Engineer: The target is a bacterial HTH luxR-type domain-containing protein, with this sequence: MNSETTKPTQPSPLTRQEHNLLVQLAEGSTRTQVAKAWDISVSRVNLLMREVEKKLGARTTEHAVAIAIRSGWH

The starting antibody Fv, numbered sequentially along each chain, is: VH: EVQLVESGGGLVQPGGSLRLSCAASGFTFSNYYMHWVRQAPGKGLEWIGEILPSSGYSNVHEKFKDRFTISVDKAKNSAYLQMNSLRAEDTAVYYCTRSSREVRPREDFFVWGQGTLVTVSS VL: DIQLTQSPSSLSASVGDRVTITCRASESVSDGDDNFLQWYQQKPGKAPKLLIYAASKLASGVPSRFSGSGSGTDFTLTISSLQPEDFATYYCQQSFRALTFGQGTKLEIK

Structure prediction before any mutation:
Amino acid sequence: MNSETTKPTQPSPLTRQEHNLLVQLAEGSTRTQVAKAWDISVSRVNLLMREVEKKLGARTTEHAVAIAIRSGWH
Amino acid sequence: EVQLVESGGGLVQPGGSLRLSCAASGFTFSNYYMHWVRQAPGKGLEWIGEILPSSGYSNVHEKFKDRFTISVDKAKNSAYLQMNSLRAEDTAVYYCTRSSREVRPREDFFVWGQGTLVTVSS
Amino acid sequence: DIQLTQSPSSLSASVGDRVTITCRASESVSDGDDNFLQWYQQKPGKAPKLLIYAASKLASGVPSRFSGSGSGTDFTLTISSLQPEDFATYYCQQSFRALTFGQGTKLEIK
């Protein structure tokens, strides 16, 4: 029996697009740089990040990254 | 020309381990998700997981997380699938393929390797 | 995981026939702007070949007799006039979440 405290395995609430955005911000890209690289508007990037923060219960990008790392989604 | 070449398949006993390689060429390796997909004989396609070489971010399906690990060597433009505690049900052809890191859909999964056969048998 | 169910599981058809294969997702694979749904052709002993991406966009080098349609949860692959080289197994695949594939549809020659 595993004695380590493990939270129940939960599938990521994020889409692949949302994961990809979070990974690129964690790599140090700005939202503007992501928007340019993906050929989408900054407004679209902001909407995606807002959804990420909502789904993870995060208040900031840095908080969302920290949650992803702790959850093994990094 | 974009190419992916799998290698490292072979015959292995149940409980054994095997490392598969996917050598990539013709593109900026660090900027694409690399994926492993398998197909058991006579069966459909099953996604194993992905890795982004630039960050080392990997995501292995929950079914495989306890036994399989995906890694990269950027200097060799290669992705790896480490498979441990192999079972007969892991017998399959293993493919690598790539996808872009963009939000909008692209011709992702256009390039596949030829596949490498893993046979897990007593 | 998003389950993809293809219909039919297999079919027999003649050269020149119009063929339709459907794929139903257990939840939407659309973000409102794009559908994250692909179609592949696979022949024995070969890697899958991308036919359609984003539900309806034809991949490079794929003949125009192949087309895709649908959105959200319901998708269709159509071959307008079947050719001898089209006898193969066809898979749908979603890339909205952790990747999943349909179970496949085997298209055989009559």

Analyst: All structures and effects here come from a structural model, so they are plausible but untested predictions.

Engineer: What does VL Leu99→Gln do in CDR-L3?

Analyst: It is predicted to impair binding. Leucine rests against the target's Arg16, whereas the glutamine design has no reliable pose. An arginine has a long hydrocarbon stem, which probably prefers a nonpolar neighbor to an amide. The starting design remains the running best.

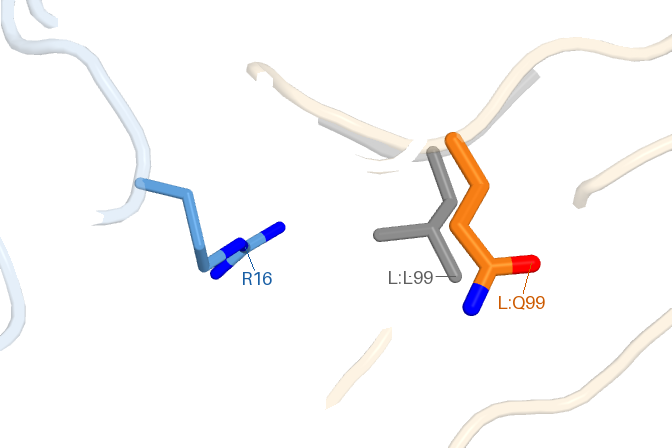
VL Leu99→Gln beside the target's Arg16, with the old side chain gray, the new one orange and target residues blue. The close-ups each come from a single predicted structure, whose polar contacts are dashed; some don't hold up in repeat predictions, and the text doesn't count them.

Engineer: What about VL Leu99→Ile with VH Glu107→Asp in CDR-H3?

Analyst: This pair is predicted to improve binding and becomes the running best. Isoleucine keeps the nonpolar contact with the target's Arg16, and the shorter aspartate forms a salt bridge to it, where glutamate had no steady partner. The pose also shifts, giving VH Tyr57 a hydrogen bond to the target's His19 and VH Arg104 one to its Gln17, while other contacts go. The bridge plausibly helps, but neither replacement can take sole credit.

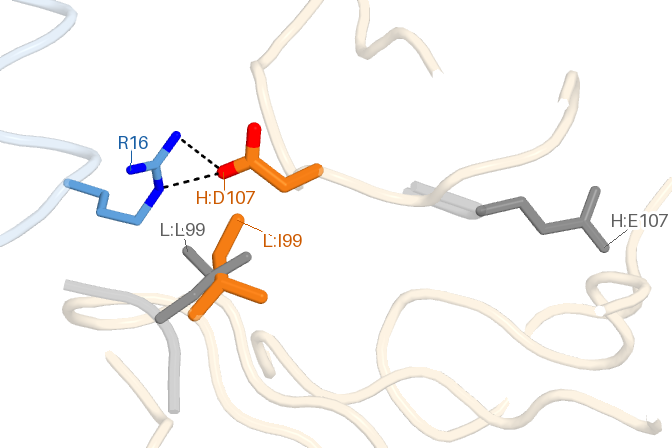
VL Leu99→Ile and VH Glu107→Asp with the target's Arg16.

Engineer: How does VH Asn31→Asp in CDR-H1 fare with VH Glu102→Arg in CDR-H3?

Analyst: Predicted binding is essentially unchanged, so neither is kept. Position 31 has no lasting target contact either way, and both residues at 102 only graze the target's Ala37. Hydrogen bonds to the target's Gln17, His19 and Glu27 disappear elsewhere, without an evident cost.

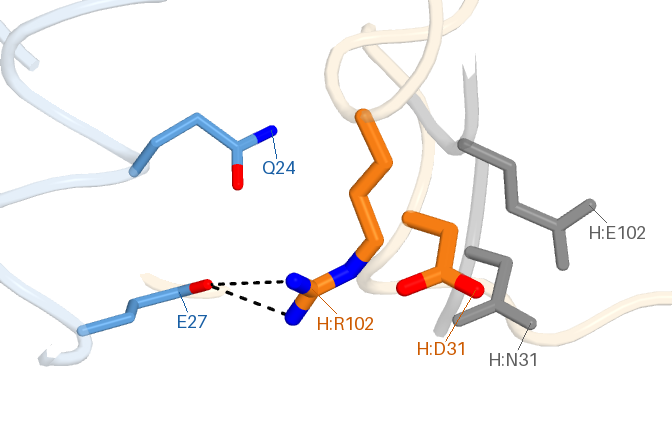
VH Glu102→Arg and VH Asn31→Asp, with the target's Gln24 and Glu27.

Engineer: And VL Phe96→Asp with VL Ile99→Leu, both in CDR-L3?

Analyst: They are predicted to impair binding severely, and the pose becomes uncertain. Phe96 lies against the target's Thr15 and shares a backbone hydrogen bond with its Arg16. Leu99 already contacted Arg16 in the starting design, so trading the aromatic ring for a small charged group is the likelier cause.

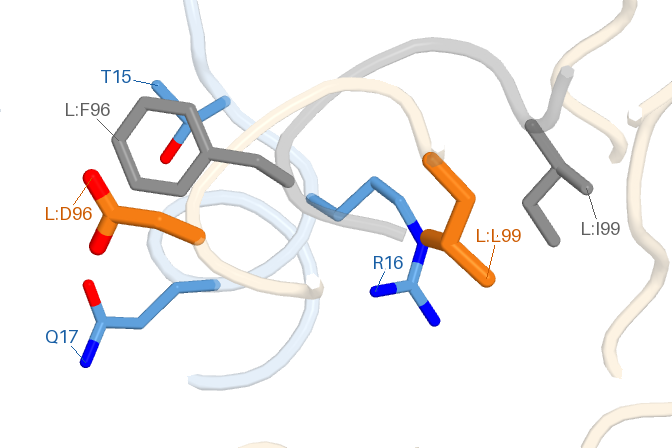
VL Phe96→Asp and VL Ile99→Leu near the target's Thr15, Arg16 and Gln17.

Engineer: What happens with VH Tyr33→Ser in CDR-H1 and VH Tyr57→Phe in CDR-H2?

Analyst: The model predicts impaired binding. Tyr33 hydrogen-bonds to the target's Asn20, while Tyr57 hydrogen-bonds to its His19 and leans on His19 and His74. Neither replacement holds a steady contact, perhaps because serine lacks the reach and phenylalanine the hydroxyl. The pose shifts too, breaking the salt bridge from VH Arg101 to the target's Glu27.

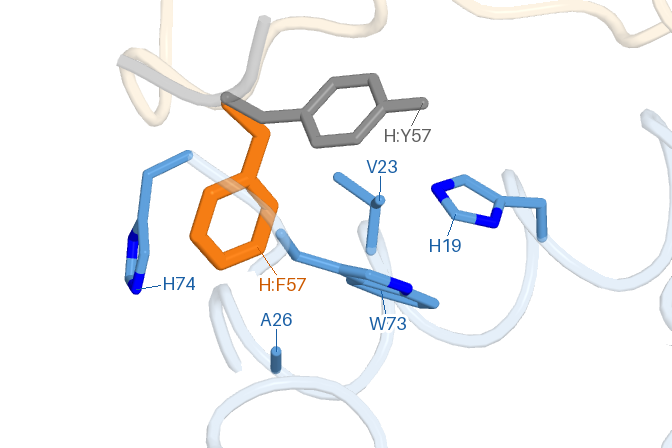
VH Tyr57→Phe with the target's His19, Val23, Ala26, Trp73 and His74.

Engineer: Suppose we combine VH Tyr57→Asp with VL Ser95→Trp in CDR-L3?

Analyst: That is predicted to impair binding greatly, leaving no dependable pose. Aspartate removes the ring that sits against the target's histidines, and tryptophan adds bulk where serine just brushes its Arg16. Lost packing or crowding could each be responsible.

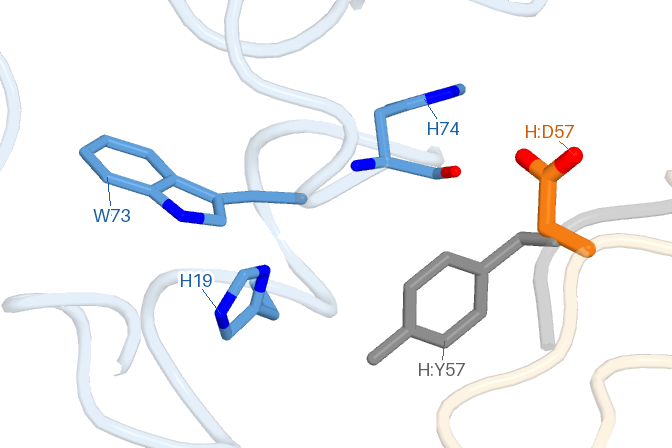
VH Tyr57→Asp near the target's His19, Trp73 and His74.

Engineer: What of VH Val103→Leu and VH Arg104→Val in CDR-H3?

Analyst: Together they are predicted to impair binding. Val103 lightly touches the target's Ala37 and Trp38, while Arg104 lies along its Gln17 and Trp38 and hydrogen-bonds to Gln17. Valine has neither that reach nor a side-chain donor, though with no trustworthy pose, this explanation is tentative.

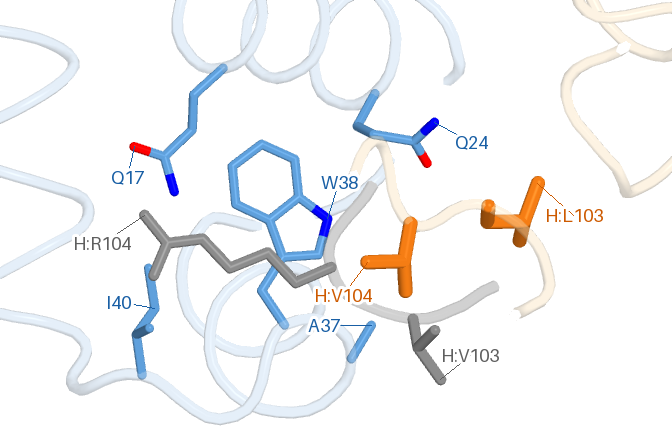
VH Arg104→Val and VH Val103→Leu with the target's Gln17, Gln24, Ala37, Trp38 and Ile40.

Engineer: How about VL Phe36→Met alone, in CDR-L1?

Analyst: A large impairment of binding is predicted. The phenyl ring presses against the target's Gln17, and with methionine the model cannot settle on a pose. Both are nonpolar, which suggests that the flat, rigid shape matters. The running best still carries only VH Asp107 and VL Ile99 as replacements.

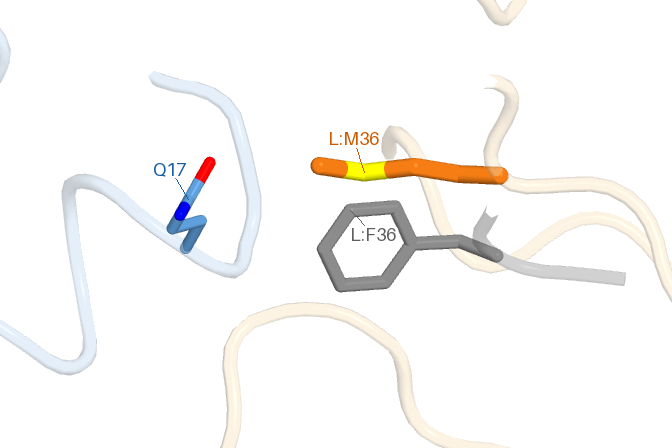
VL Phe36→Met beside the target's Gln17.

Engineer: What do VH Leu52→Ile in CDR-H2 and VL Asp31→Asn in CDR-L1 do?

Analyst: They are predicted to improve binding, and both join the running best. Locally, contacts weaken: VH 52 loses its faint touch on the target's Val23 and Glu27, and VL 31 exchanges a salt bridge to the target's Arg44 for light contact with Gln17, Arg44 and Leu48.

Elsewhere, the VH Arg101 backbone bonds to the target's Asn20, and VH Arg104 bonds backbone to backbone with its Ala37 and meets Asp39. Hydrogen bonds from VH Tyr33, Ser54 and Arg104 to the target's Asn20, Glu27 and Gln17, respectively, are lost. A better-seated CDR-H3 may explain the gain, but the two replacements cannot be separated.

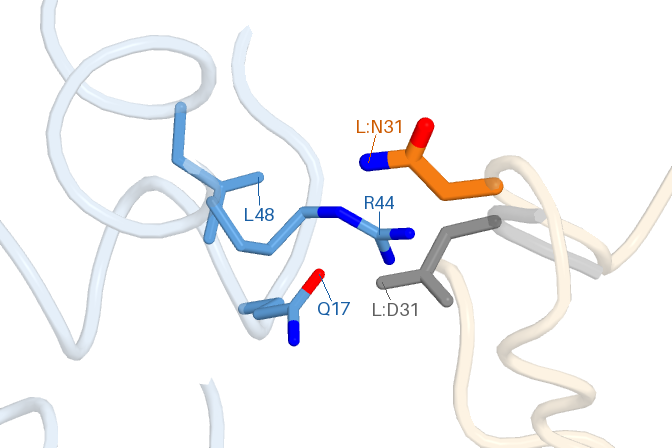
VL Asp31→Asn with the target's Gln17, Arg44 and Leu48.

Engineer: And VL Phe96→Ile by itself?

Analyst: Binding is predicted to be strongly impaired. Isoleucine keeps both the packing against the target's Thr15 and the backbone bond to its Arg16, so the contacts don't explain this. The ring may provide a fit or loop shape that a branched side chain cannot.

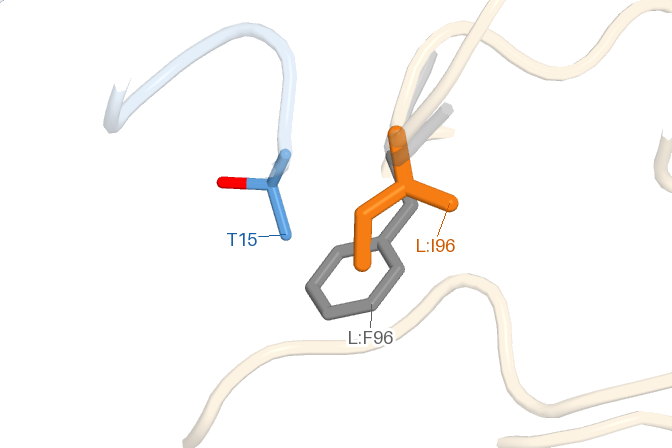
VL Phe96→Ile beside the target's Thr15.

Engineer: What does VH Glu102→Arg do on its own?

Analyst: It is predicted to improve binding and is carried forward. In the running best, Glu102 sits near the target's Glu27, a like charge. Arginine turns that probable repulsion into a salt bridge and adds a backbone hydrogen bond to the target's Trp38. Meanwhile, VH Tyr57 trades the target's His74 for Gly72. Earlier, alongside VH Asn31→Asp, this arginine made no such bridge, so its value seems to depend on its surroundings.

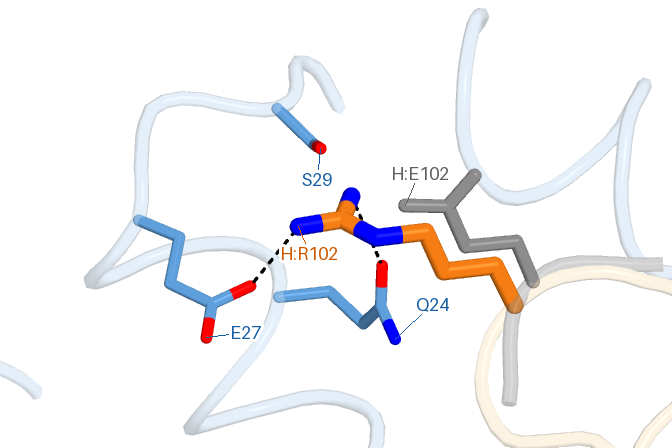
VH Glu102→Arg with the target's Gln24, Glu27 and Ser29.

Engineer: How does VH Asp107→Asn fare with VL Phe96→Pro?

Analyst: The combination is predicted to impair binding badly, and no convincing pose emerges. Both positions engage the target's Arg16. Asparagine lacks the charge for the salt bridge, while proline removes the aromatic ring and constrains the backbone that bonds to Arg16. Either could do the damage.

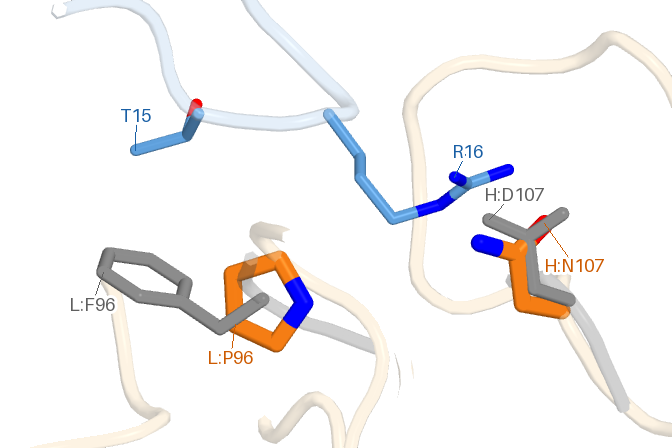
VL Phe96→Pro and VH Asp107→Asn, laid onto the earlier design's pose, with the target's Thr15 and Arg16.

Engineer: What about VH Tyr33→Leu with VH Arg101→Tyr in CDR-H3?

Analyst: Here the prediction is impaired binding. Position 33 goes from skimming the target's Arg16 and Asn20 to skimming only Arg16. Tyr101 keeps the backbone bond to Asn20, nestles against Asn20 and Gln24, and hydrogen-bonds to Gln24, but loses the salt bridge to the target's Glu27. Extra packing apparently fails to repay that loss, although the leucine may contribute.

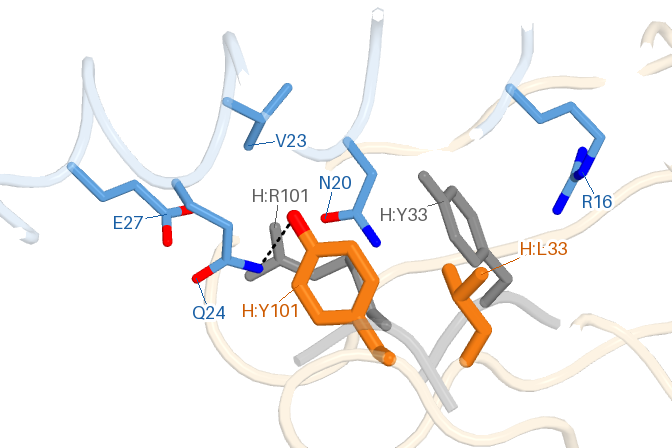
VH Arg101→Tyr and VH Tyr33→Leu with the target's Arg16, Asn20, Val23, Gln24 and Glu27.

Engineer: And VH Glu50→Tyr in CDR-H2 with VH Arg104→Lys?

Analyst: These are predicted to impair binding sharply. Lysine preserves arginine's backbone bond to the target's Ala37 and its packing and salt bridge with Asp39. Tyrosine, however, swaps a salt bridge to the target's Arg16 for uncharged contact. That makes position 50 the likelier cause, even though VH Tyr33 regains its bond to the target's Asn20.

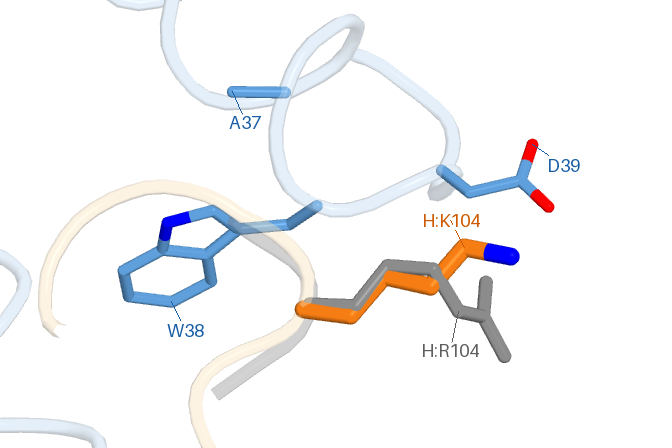
VH Arg104→Lys with the target's Ala37, Trp38 and Asp39.

Engineer: What follows from VH Ser55→Pro in CDR-H2 and VH Pro105→Leu in CDR-H3?

Analyst: The model predicts heavily impaired binding. Position 55 moves from a slight touch on the target's His74 to resting against its Glu27, but Leu105 loses proline's contact with the target's Trp38. VH Tyr57 also leaves the target's His19, Gly72 and Trp73 for His74. Adding one proline and removing another may reshape both loops.

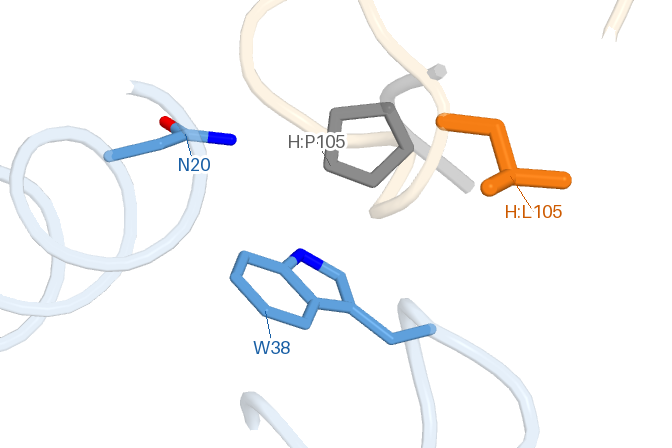
VH Pro105→Leu with the target's Asn20 and Trp38.

Engineer: Which design is best overall?

Analyst: The one carrying VH Leu52→Ile, Glu102→Arg and Glu107→Asp, with VL Asp31→Asn and Leu99→Ile. It is predicted to bind far better than the start, with a confidently modelled interface. Its sequence is: VH: EVQLVESGGGLVQPGGSLRLSCAASGFTFSNYYMHWVRQAPGKGLEWIGEIIPSSGYSNVHEKFKDRFTISVDKAKNSAYLQMNSLRAEDTAVYYCTRSSRRVRPRDDFFVWGQGTLVTVSS VL: DIQLTQSPSSLSASVGDRVTITCRASESVSNGDDNFLQWYQQKPGKAPKLLIYAASKLASGVPSRFSGSGSGTDFTLTISSLQPEDFATYYCQQSFRAITFGQGTKLEIK

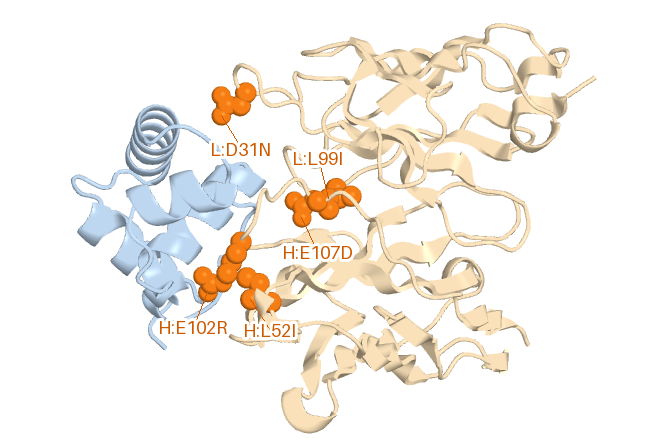
The final complex, with the target pale blue, the binder pale orange and side chains that differ from the start as orange spheres.

Engineer: So what does this target want from a binder?

Analyst: The predictions favor surrounding the target's Arg16 with acids at VH 50 and 107, a nonpolar side chain at VL 99 and the backbone of VL 96. They favor positive charge facing the target's acids: arginines at VH 101 and 102 for Glu27, and at VH 104 for Asp39.

Rings supply much of the packing: VL Phe96 against the target's Thr15, VL Phe36 against its Gln17, VH Tyr57 against its His19, Gly72 and Trp73, and VH Pro105 against its Trp38. Neutral VL Asn31 suffices beside the target's Gln17 and Arg44.

Avoid a polar amide at VL 99, an acid facing Glu27, and flexible or branched substitutes for those two phenylalanines. Designs that remove the charges at VH 50, 101 or 107 also fare worse in the predictions, though that evidence comes only from paired replacements.